The binder covers a patch of the Bacillota PTS glucose transporter subunit IIA where nonpolar side chains from strands and loops lie within a rim of mostly acidic residues.

Target sequence: MGFFDKLRGNNNKTKINKLDPVKLEKNTVYAPVAGELISLADFPDETFSEGILGQGCGIRPSEELVKAPFDGEVVALLKSYHALGLRSNNGIELLIHVGVDTVTMEGRGFTPFVKIGDKIAMGQDLLRFSMSEIHAAGFDASVAVVVTNSDAFKTIEAKESSMVGFGEPILKLE

The starting design, a helical minibinder of 70 residues: SIKEKILRVLIKVLGFSEEEAEIFFDLFYDYLKYGKATEEAKELFEEFRETRIGKHVTKLQRELIEEDEQ

This is the structural model for those sequences.
């Protein structure tokens, strides 16, 4: 039952229920890593650019540290540490996926600082990744930032492409 | 195709091998369409469906089931 192990290791054990729509005047996702903001439609992997897992944006990272983009909780840490699922205190469910095909690195180049169930505060270190190891493996290091409960919001507006630092607003949900 | 989208999520995000993804796809399809699964698999599928990634995969699987019944 190899794939059952992947399911249990890749998915959080916290039940995720449908959330009520959040109010329009707050619900901002801030950049979890510094770099060049890109449209999710331009993300270099169709899994993300086609919006299969929701709306969001991409970041071509200039730094190797993912920090908490809001106050909330860790709801998933994928088995290879290449992706985190977060839930904000206001009900935003966010997937931060580092790199393209980086699940195949089996954790090499990734160091998590958190575990499933941990509470997080904005700016807290979550995950370190090595761009040199990602590139040596032959992969793009672009980070996908996806609102996985996008259907709970009327609109999700991404900031226009620019260089961003940690903590700059990048998605406005209404 | 819808199947290709499902397989991409299973493989590229969740880390399934191609073979594992095909097996999961078939078993989950049968579970959603006919209610057929071992008790262990049923528990796992229900836990999976409650995750955000699982909700997206479930939506796609149900869309494919509806397409096949056309």
């Amino acid at each position: 039952m190899g794939f059952f192990d992947k399911l249990r290791g890749n998915n959080n054990k916290t039940k995720i229920n449908k959330l009520d729509p959040v109010k329009l005047e707050k619900n901002t996702v801030y950049a979890p890593v510094a770099g060049e903001l890109i449209s999710l439609a331009d993300f270099p992997d169709e899994t993300f650019s086609e919006g299969i897992l929701g709306q969001g944006c991409g970041i071509r990272p200039s730094e190797e540290l993912v920090k908490a983009p809001f106050d909330g909780e860790v709801v998933a840490l994928l088995k290879s540490y290449h992706a985190l699922g977060l839930r904000s205190n206001n009900g935003i469910e966010l997937l931060i996926h580092v790199g393209v095909d980086t699940v195949t690195m089996e954790g090499r180049g990734f160091t998590p600082f958190v575990k499933i169930g941990d509470k997080i505060a904005m700016g807290q270190d979550l995950l370190r990744f090595s761009m040199s190891e990602i590139h040596a493996a032959g992969f793009d290091a672009s980070v996908a930032v996806v609102v996985t409960n996008s259907d709970a919001f009327k609109t999700i507006e991404a900031k226009e492409s620019s260089m961003v630092g940690f903590g700059e607003p990048i998605l406005k949900l209404e | 195709s819808i199947k290709e989208k499902i397989l991409r999520v299973l493989i590229k995000v969740l880390g399934f091998s191609e073979e594992e993804a095909e097996i999961f796809f078939d078993l989950f399809y049968d579970y959603l369409k006919y209610g057929k699964a071992t008790e262990e698999a049923k528990e796992l599928f229900e836990e999976f469906r409650e995750t955000r990634i699982g909700k997206h995969v479930t939506k796609l699987q149900r869309e494919l089931i509806e397409e096949d019944e056309q």

On the binder's first helix, K5, V9 and V13 rest against the target's I52, L53, F48 and H97, while R8 and K12 reach acidic partners. The middle helices meet the target's N-terminal segment, and the fourth helix lies near the target's T148. All structures and outcomes here are computed, so the effects on binding, however reasonable, remain unmeasured predictions. Each mutant is built on and compared with the best design so far, called the working design.

## Mutant 1: positions 8 and 47

The replacements are R to I at position 8 and E to Q at position 47. The binder's R8 forms a salt bridge with the target's E50, and its E47 with the target's R8. The mutant comes out far behind in the prediction and is dropped. The model cannot place it reliably on the target, leaving open whether the lost charges, the new isoleucine or their combination is responsible.

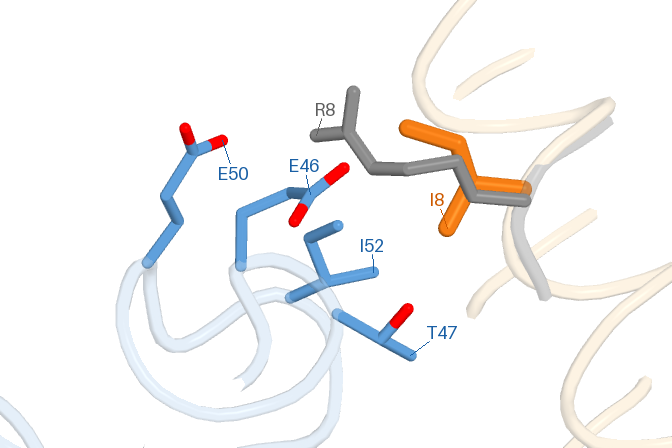
R to I at position 8 near the target's E46, T47, E50 and I52, with the old side chain gray, the new one orange and target residues blue. Only one of the repeated predictions is pictured each time, with dashes for its possible hydrogen bonds; the discussion ignores those that don't recur across predictions.

## Mutant 2: positions 12 and 48

K to L at position 12 removes a lysine paired with the target's D45 and D101, and F to L at position 48 removes a ring resting on the target's L7. By the model, this mutant is far less likely to bind, and neither replacement is kept. No dependable bound structure emerges. Leucine cannot pair with carboxylates, a plausible cause, though the loss of the ring may contribute.

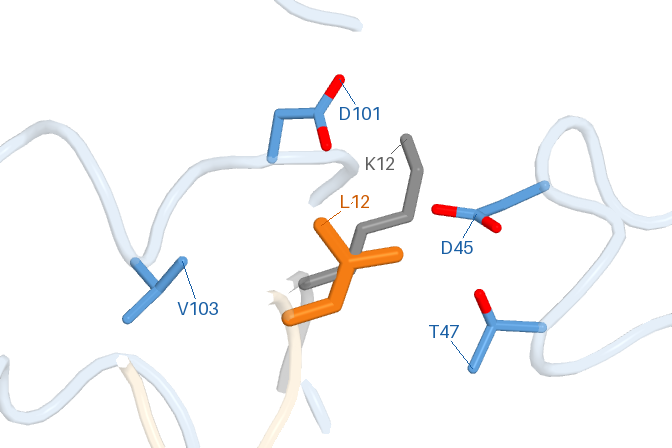
K to L at position 12, laid onto the earlier design's pose beside the target's D45, T47, D101 and V103.

## Mutant 3: positions 52 and 56

The fourth helix receives R to V at position 52 and H to Q at position 56. R52 pairs with the target's E93 and touches T148 and N149. H56 leans on the target's L53 and hydrogen bonds to the backbone of I52, L53 and T148.

The pair is predicted to be beneficial, and the mutant becomes the working design. V52 touches the target's T148 and Q56 its L53, while the binder's I53 now reaches the target's L95. The binder's F16 and F24 leave the target's F3, and E47 loses its salt bridge. Removing the long arginine may let the fourth helix settle onto nonpolar surface, but the replacements are not separated here.

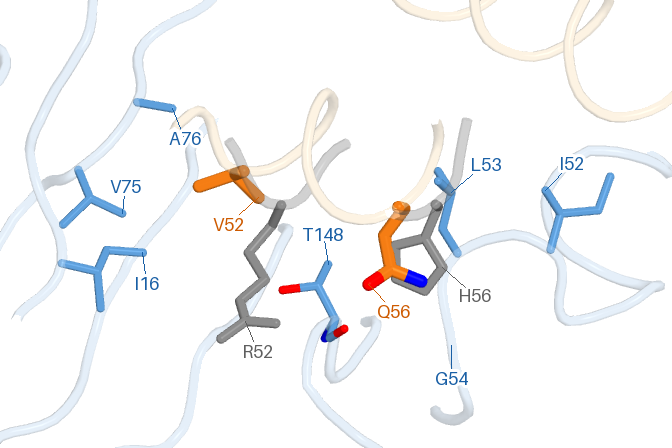
R to V at position 52 and H to Q at position 56, near the target's I52, L53, V75 and T148.

## Mutant 4: position 56

Q to N at position 56 shortens by one methylene the side chain lying against the target's L53. This is expected to enhance affinity and is carried forward. N56 keeps that contact and hydrogen bonds to the target's T148 backbone. The binder's V52 now touches the target's E93, and its I53 the target's L78. The shorter amide probably seats the helix more snugly, despite bringing the binder's K55 near the like charge of the target's R87.

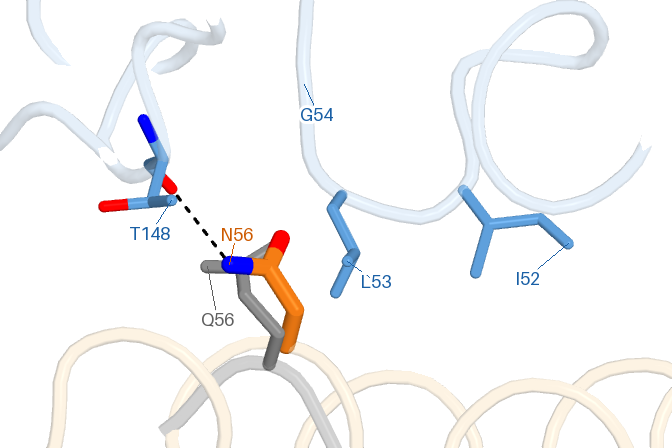
Q to N at position 56, beside the target's I52, L53, G54 and T148.

## Mutant 5: position 47

E to K at position 47 reverses the charge of a residue that now only grazes the target's R8. The replacement is predicted to be neutral, so the working design stands. K47 finds no lasting partner, suggesting that charge matters little here.

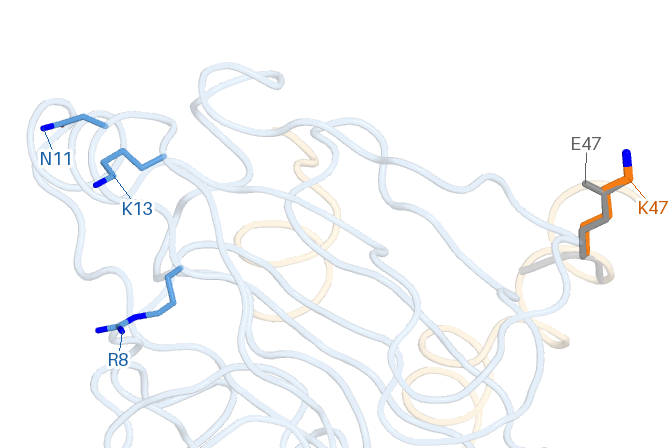
E to K at position 47, with the target's R8, N11 and K13.

## Mutant 6: positions 56 and 58

N to Q at position 56 accompanies T to V at position 58. N56 engages the target's L53 and T148 backbone, while T58 has no stable contact. In the prediction the mutant comes out behind, and it is set aside. Q56 retains both interactions and V58 stays free, but the binder's V52 and I53 lose the target's E93 and L78, respectively. The fit of these neighbors may matter more than the hydrogen bond itself.

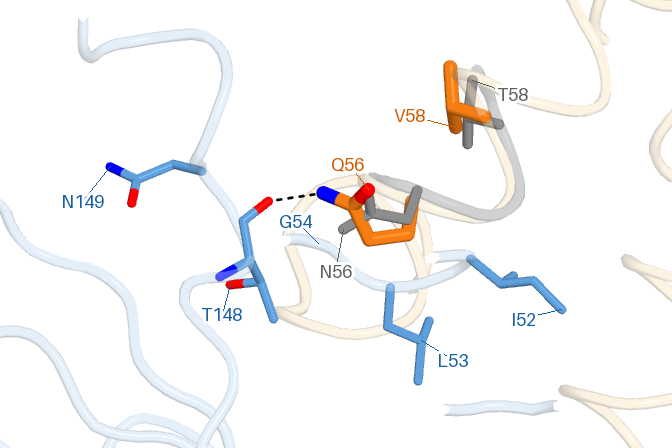
N to Q at position 56 and T to V at position 58, near the target's L53, T148 and N149.

## Mutant 7: positions 56 and 66

Here N to Q at position 56, the contact with the target's L53 and T148, comes with E to K at position 66, which is off the interface. The model rates this mutant less likely to bind, and it is discarded. K66 touches nothing steadily, Q56 keeps only L53, and the same neighboring contacts with the target's E93 and L78 disappear. The repetition suggests that glutamine fits poorly in this design, though neither pairing isolates it.

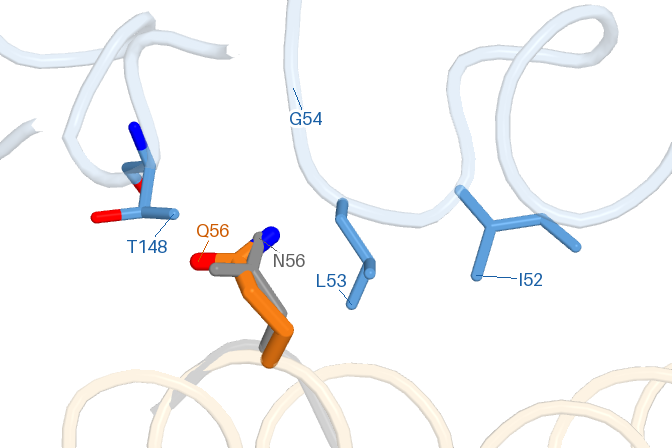
N to Q at position 56, beside the target's I52, L53, G54 and T148.

## Mutant 8: positions 17 and 44

S to D at position 17 alters a loop residue that brushes the target's K6, and L to E at position 44 alters one resting on the target's F4 and L7. Expected affinity is about unchanged, and neither is adopted. D17 has no persistent contact, while E44 keeps F4 and forms a salt bridge with the target's R8. The new ion pair may just offset the lost nonpolar contact.

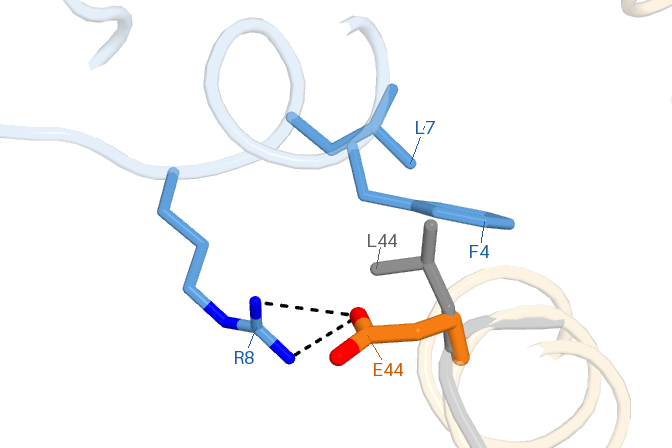
L to E at position 44, with the target's F4, L7 and R8.

## Mutant 9: position 50

E to K at position 50 changes a residue of the binder's third helix that has no regular contact with the target. The mutant comes out level in the prediction and is not kept. The lysine is equally unengaged, which probably explains the result.

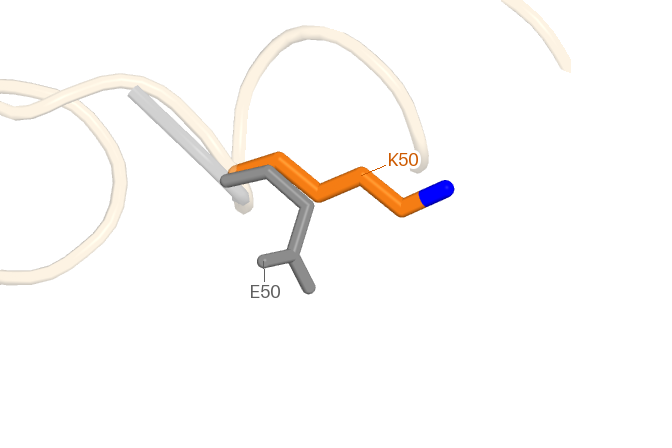
E to K at position 50, with no target residue close enough to draw.

## Mutant 10: position 49

Next door, R to M at position 49 removes the charge from another side chain without a target partner. By the model, binding is about as likely as before, and R49 stays. Methionine also makes no steady contact, so its nonpolar chain apparently has nothing on the target to cover.

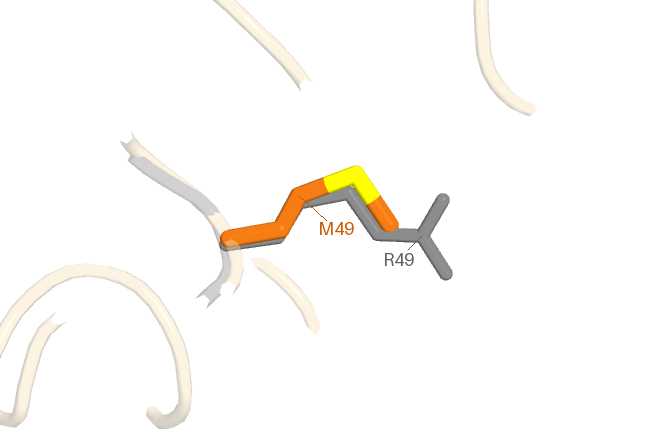
R to M at position 49, with no target residue near enough to show.

## Mutant 11: positions 47 and 52

E to K at position 47 returns, together with V to L at position 52. The binder's E47 skims the target's R8, and V52 sits against the target's E93 and T148. This mutant comes out ahead in the prediction, and both replacements enter the working design.

K47 has no stable contact, whereas L52 keeps the valine's partners and extends to the target's V75 and G85. Since the replacement at position 47 is predicted to be neutral alone, leucine is the likely source of the gain. Its extra reach seems to cover strand surface that valine leaves exposed.

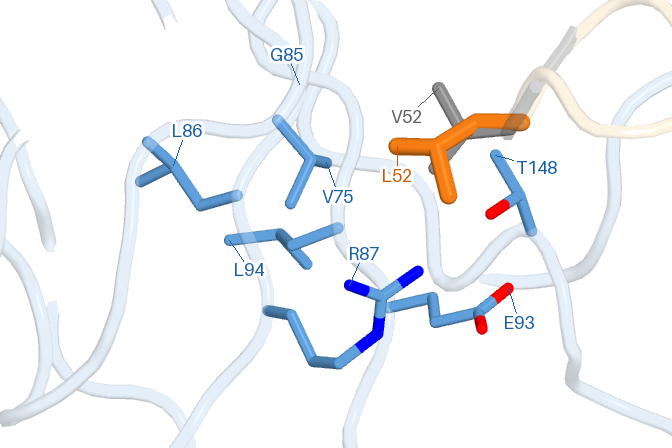
V to L at position 52, among the target's V75, G85, E93 and T148.

## Mutant 12: positions 50 and 52

E to K at position 50, off the interface, is combined with L to R at position 52, where leucine meets the target's V75, G85, E93 and T148. The pair is predicted to be strongly deleterious and is rejected.

K50 remains free. R52 forms a salt bridge with the target's E93 and touches T148 and N149, but gives up V75 and G85. The binder's K55 loses its own bridge to E93, and its I53 and R8 lose the target's L78 and T47, respectively. Given the earlier neutral result at position 50, arginine is the probable cause: an ion pair seems a poor substitute for nonpolar packing here.

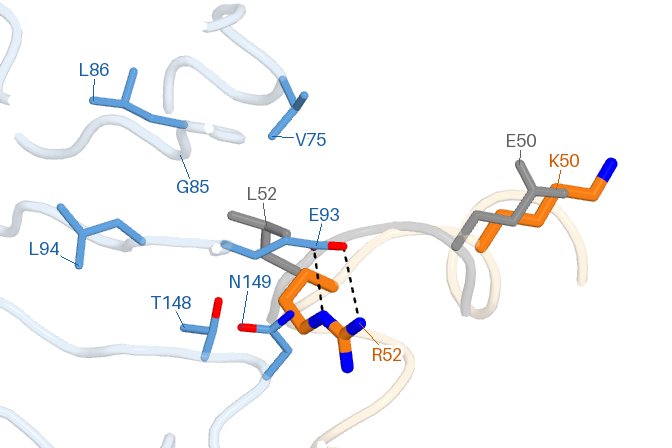
L to R at position 52 and E to K at position 50, with the target's V75, G85, E93, T148 and N149.

## Mutant 13: positions 19 and 58

E to K at position 19 and T to V at position 58 both affect residues with no consistent hold on the target. The predicted effect is neutral, and the working design is retained. Neither new side chain gains a contact, as fits positions outside the interface.

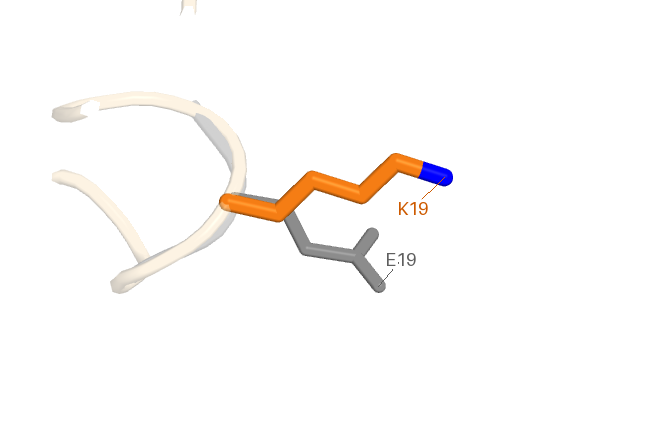
E to K at position 19, with no target residue within drawing distance.

## Mutant 14: positions 56 and 66

N to Q at position 56 and E to K at position 66 are now tried with L52 and K47 present. N56 again engages the target's L53 and T148 backbone, and E66 is free. The mutant comes out about even in the prediction and is not taken up. Q56 loses the hydrogen bond but keeps L53, and K66 has no partner. Unlike in mutant 7, neighboring contacts survive, perhaps because leucine anchors the helix better than valine.

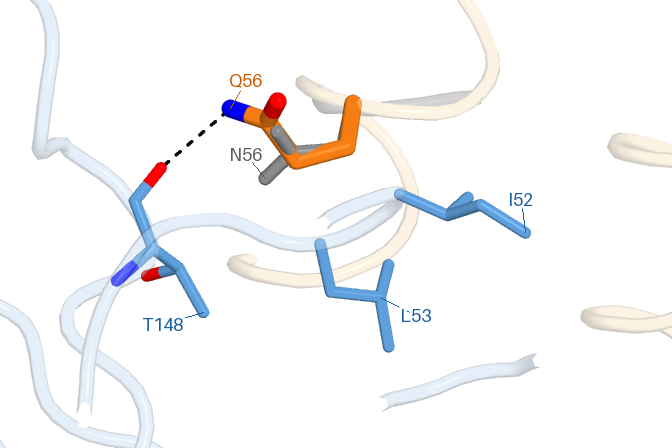
N to Q at position 56, beside the target's I52, L53 and T148.

## Mutant 15: positions 38 and 56

T to S at position 38, a loop residue without target contacts, joins N to Q at position 56, beside the target's L53 and T148. Little change in affinity is expected, and neither is carried forward. S38 stays unengaged and Q56 touches only L53, so the hydrogen bond again appears dispensable.

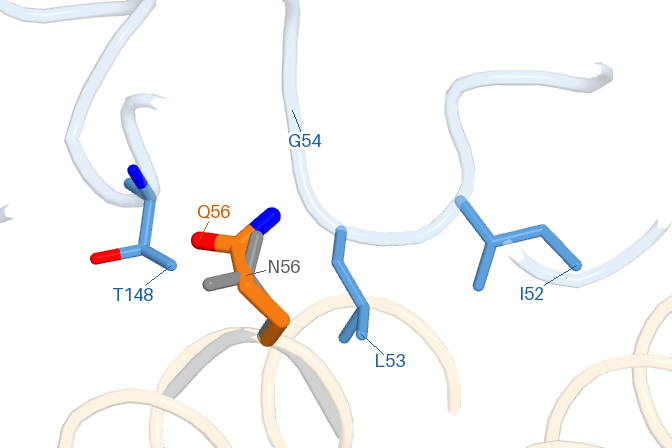
N to Q at position 56, near the target's I52, L53, G54 and T148.

## Mutant 16: position 8

R to A at position 8 truncates a side chain that lies along the target's E46 and T47 and forms salt bridges with E46 and E50. The model finds the mutant about equally likely to bind, and R8 remains. A8 merely grazes T47. Salt bridges exposed to water often contribute little, which may apply here. Mutant 1 may therefore reflect the β-branched isoleucine, the accompanying replacement or a less tolerant starting design.

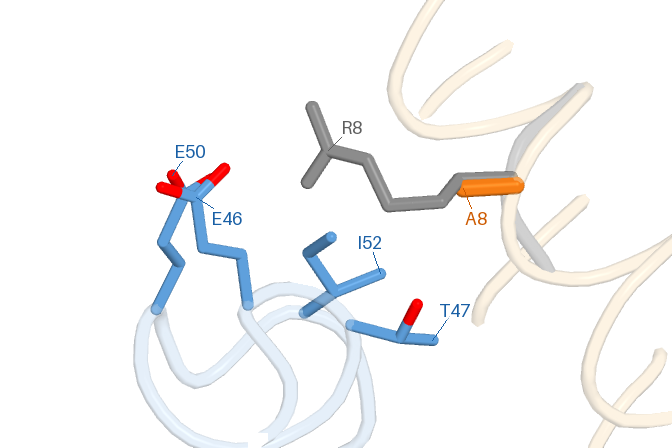
R to A at position 8, with the target's E46, T47, E50 and I52.

## Mutant 17: positions 12 and 13

The first helix receives K to F at position 12 and V to L at position 13. K12 bridges the target's D45 and D101. V13 nestles against the target's F48 and H97, with a backbone hydrogen bond to H82. The replacements are expected to reduce affinity sharply and are left out.

F12 makes only glancing contact with the target's T47, D101 and V103. L13 keeps H97 and H82 but trades F48 for L78. As in mutant 2, a nonpolar residue leaves the aspartates without their lysine, a likely shared cause. Neither mutant isolates position 12, however, and the larger L13 may also fit badly.

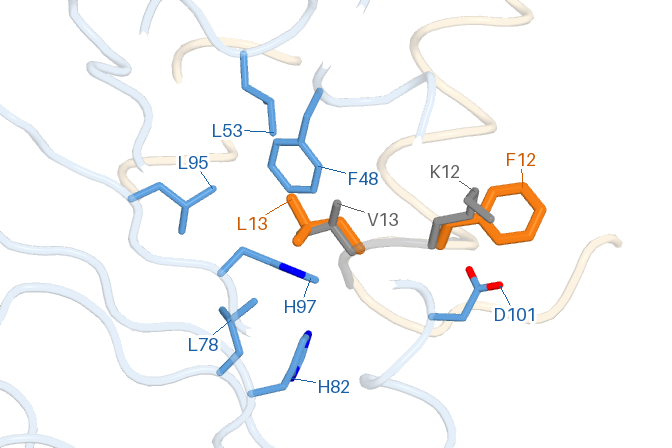
V to L at position 13 and K to F at position 12, among the target's F48, L78, H82, H97 and D101.

## Mutant 18: position 56

N to Q at position 56 is made alone, lengthening the amide that meets the target's L53 and T148 backbone. It is predicted to be neutral, and N56 stays. Q56 keeps only the L53 contact. The modelled preference for asparagine thus seems to depend on context, appearing with V52 and fading with L52.

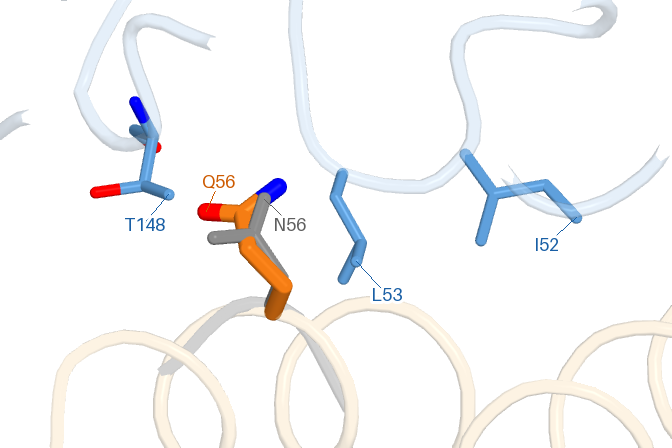
N to Q at position 56, next to the target's I52, L53 and T148.

## What the predictions favor

The best design overall is mutant 11, which comes out far ahead of the start in the prediction. It carries E to K at position 47, R to L at position 52 and H to N at position 56.

Its sequence: SIKEKILRVLIKVLGFSEEEAEIFFDLFYDYLKYGKATEEAKELFEKFRETLIGKNVTKLQRELIEEDEQ

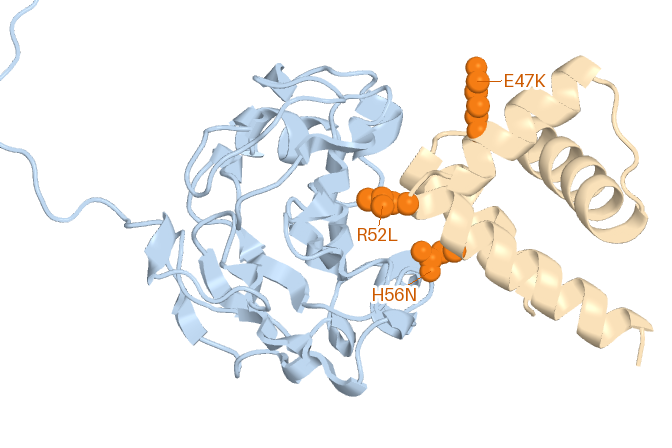
The whole final complex, with the target pale blue, the binder pale orange and side chains that differ from the start as orange spheres.

The first and fourth helices carry the modelled interface. On the first, the predictions favor keeping lysine at position 12 for the target's D45 and D101, and a compact valine at position 13 for its F48 and H97, although the evidence comes from paired replacements. The binder's V9 and L14 cover the target's L53 and L78 but are untested.

On the fourth helix, the clearest preference is at position 52, where leucine reaches the target's V75 and G85 and does better in the model than valine or arginine. Beside it, the binder's I53 covers the target's L78 and L95. Position 56 suits a small amide, with asparagine the safer choice and glutamine tolerated alongside L52. The binder's K55 and K59, also untested, pair with the target's E93 and D151.

The replacements tried off the interface offer no apparent gain, and a salt bridge is no guarantee of benefit, since the binder's R8 can give way to alanine at little predicted cost. The predictions argue chiefly against a nonpolar residue at position 12, facing the aspartates, and a long charged one at position 52, where nonpolar surface needs covering.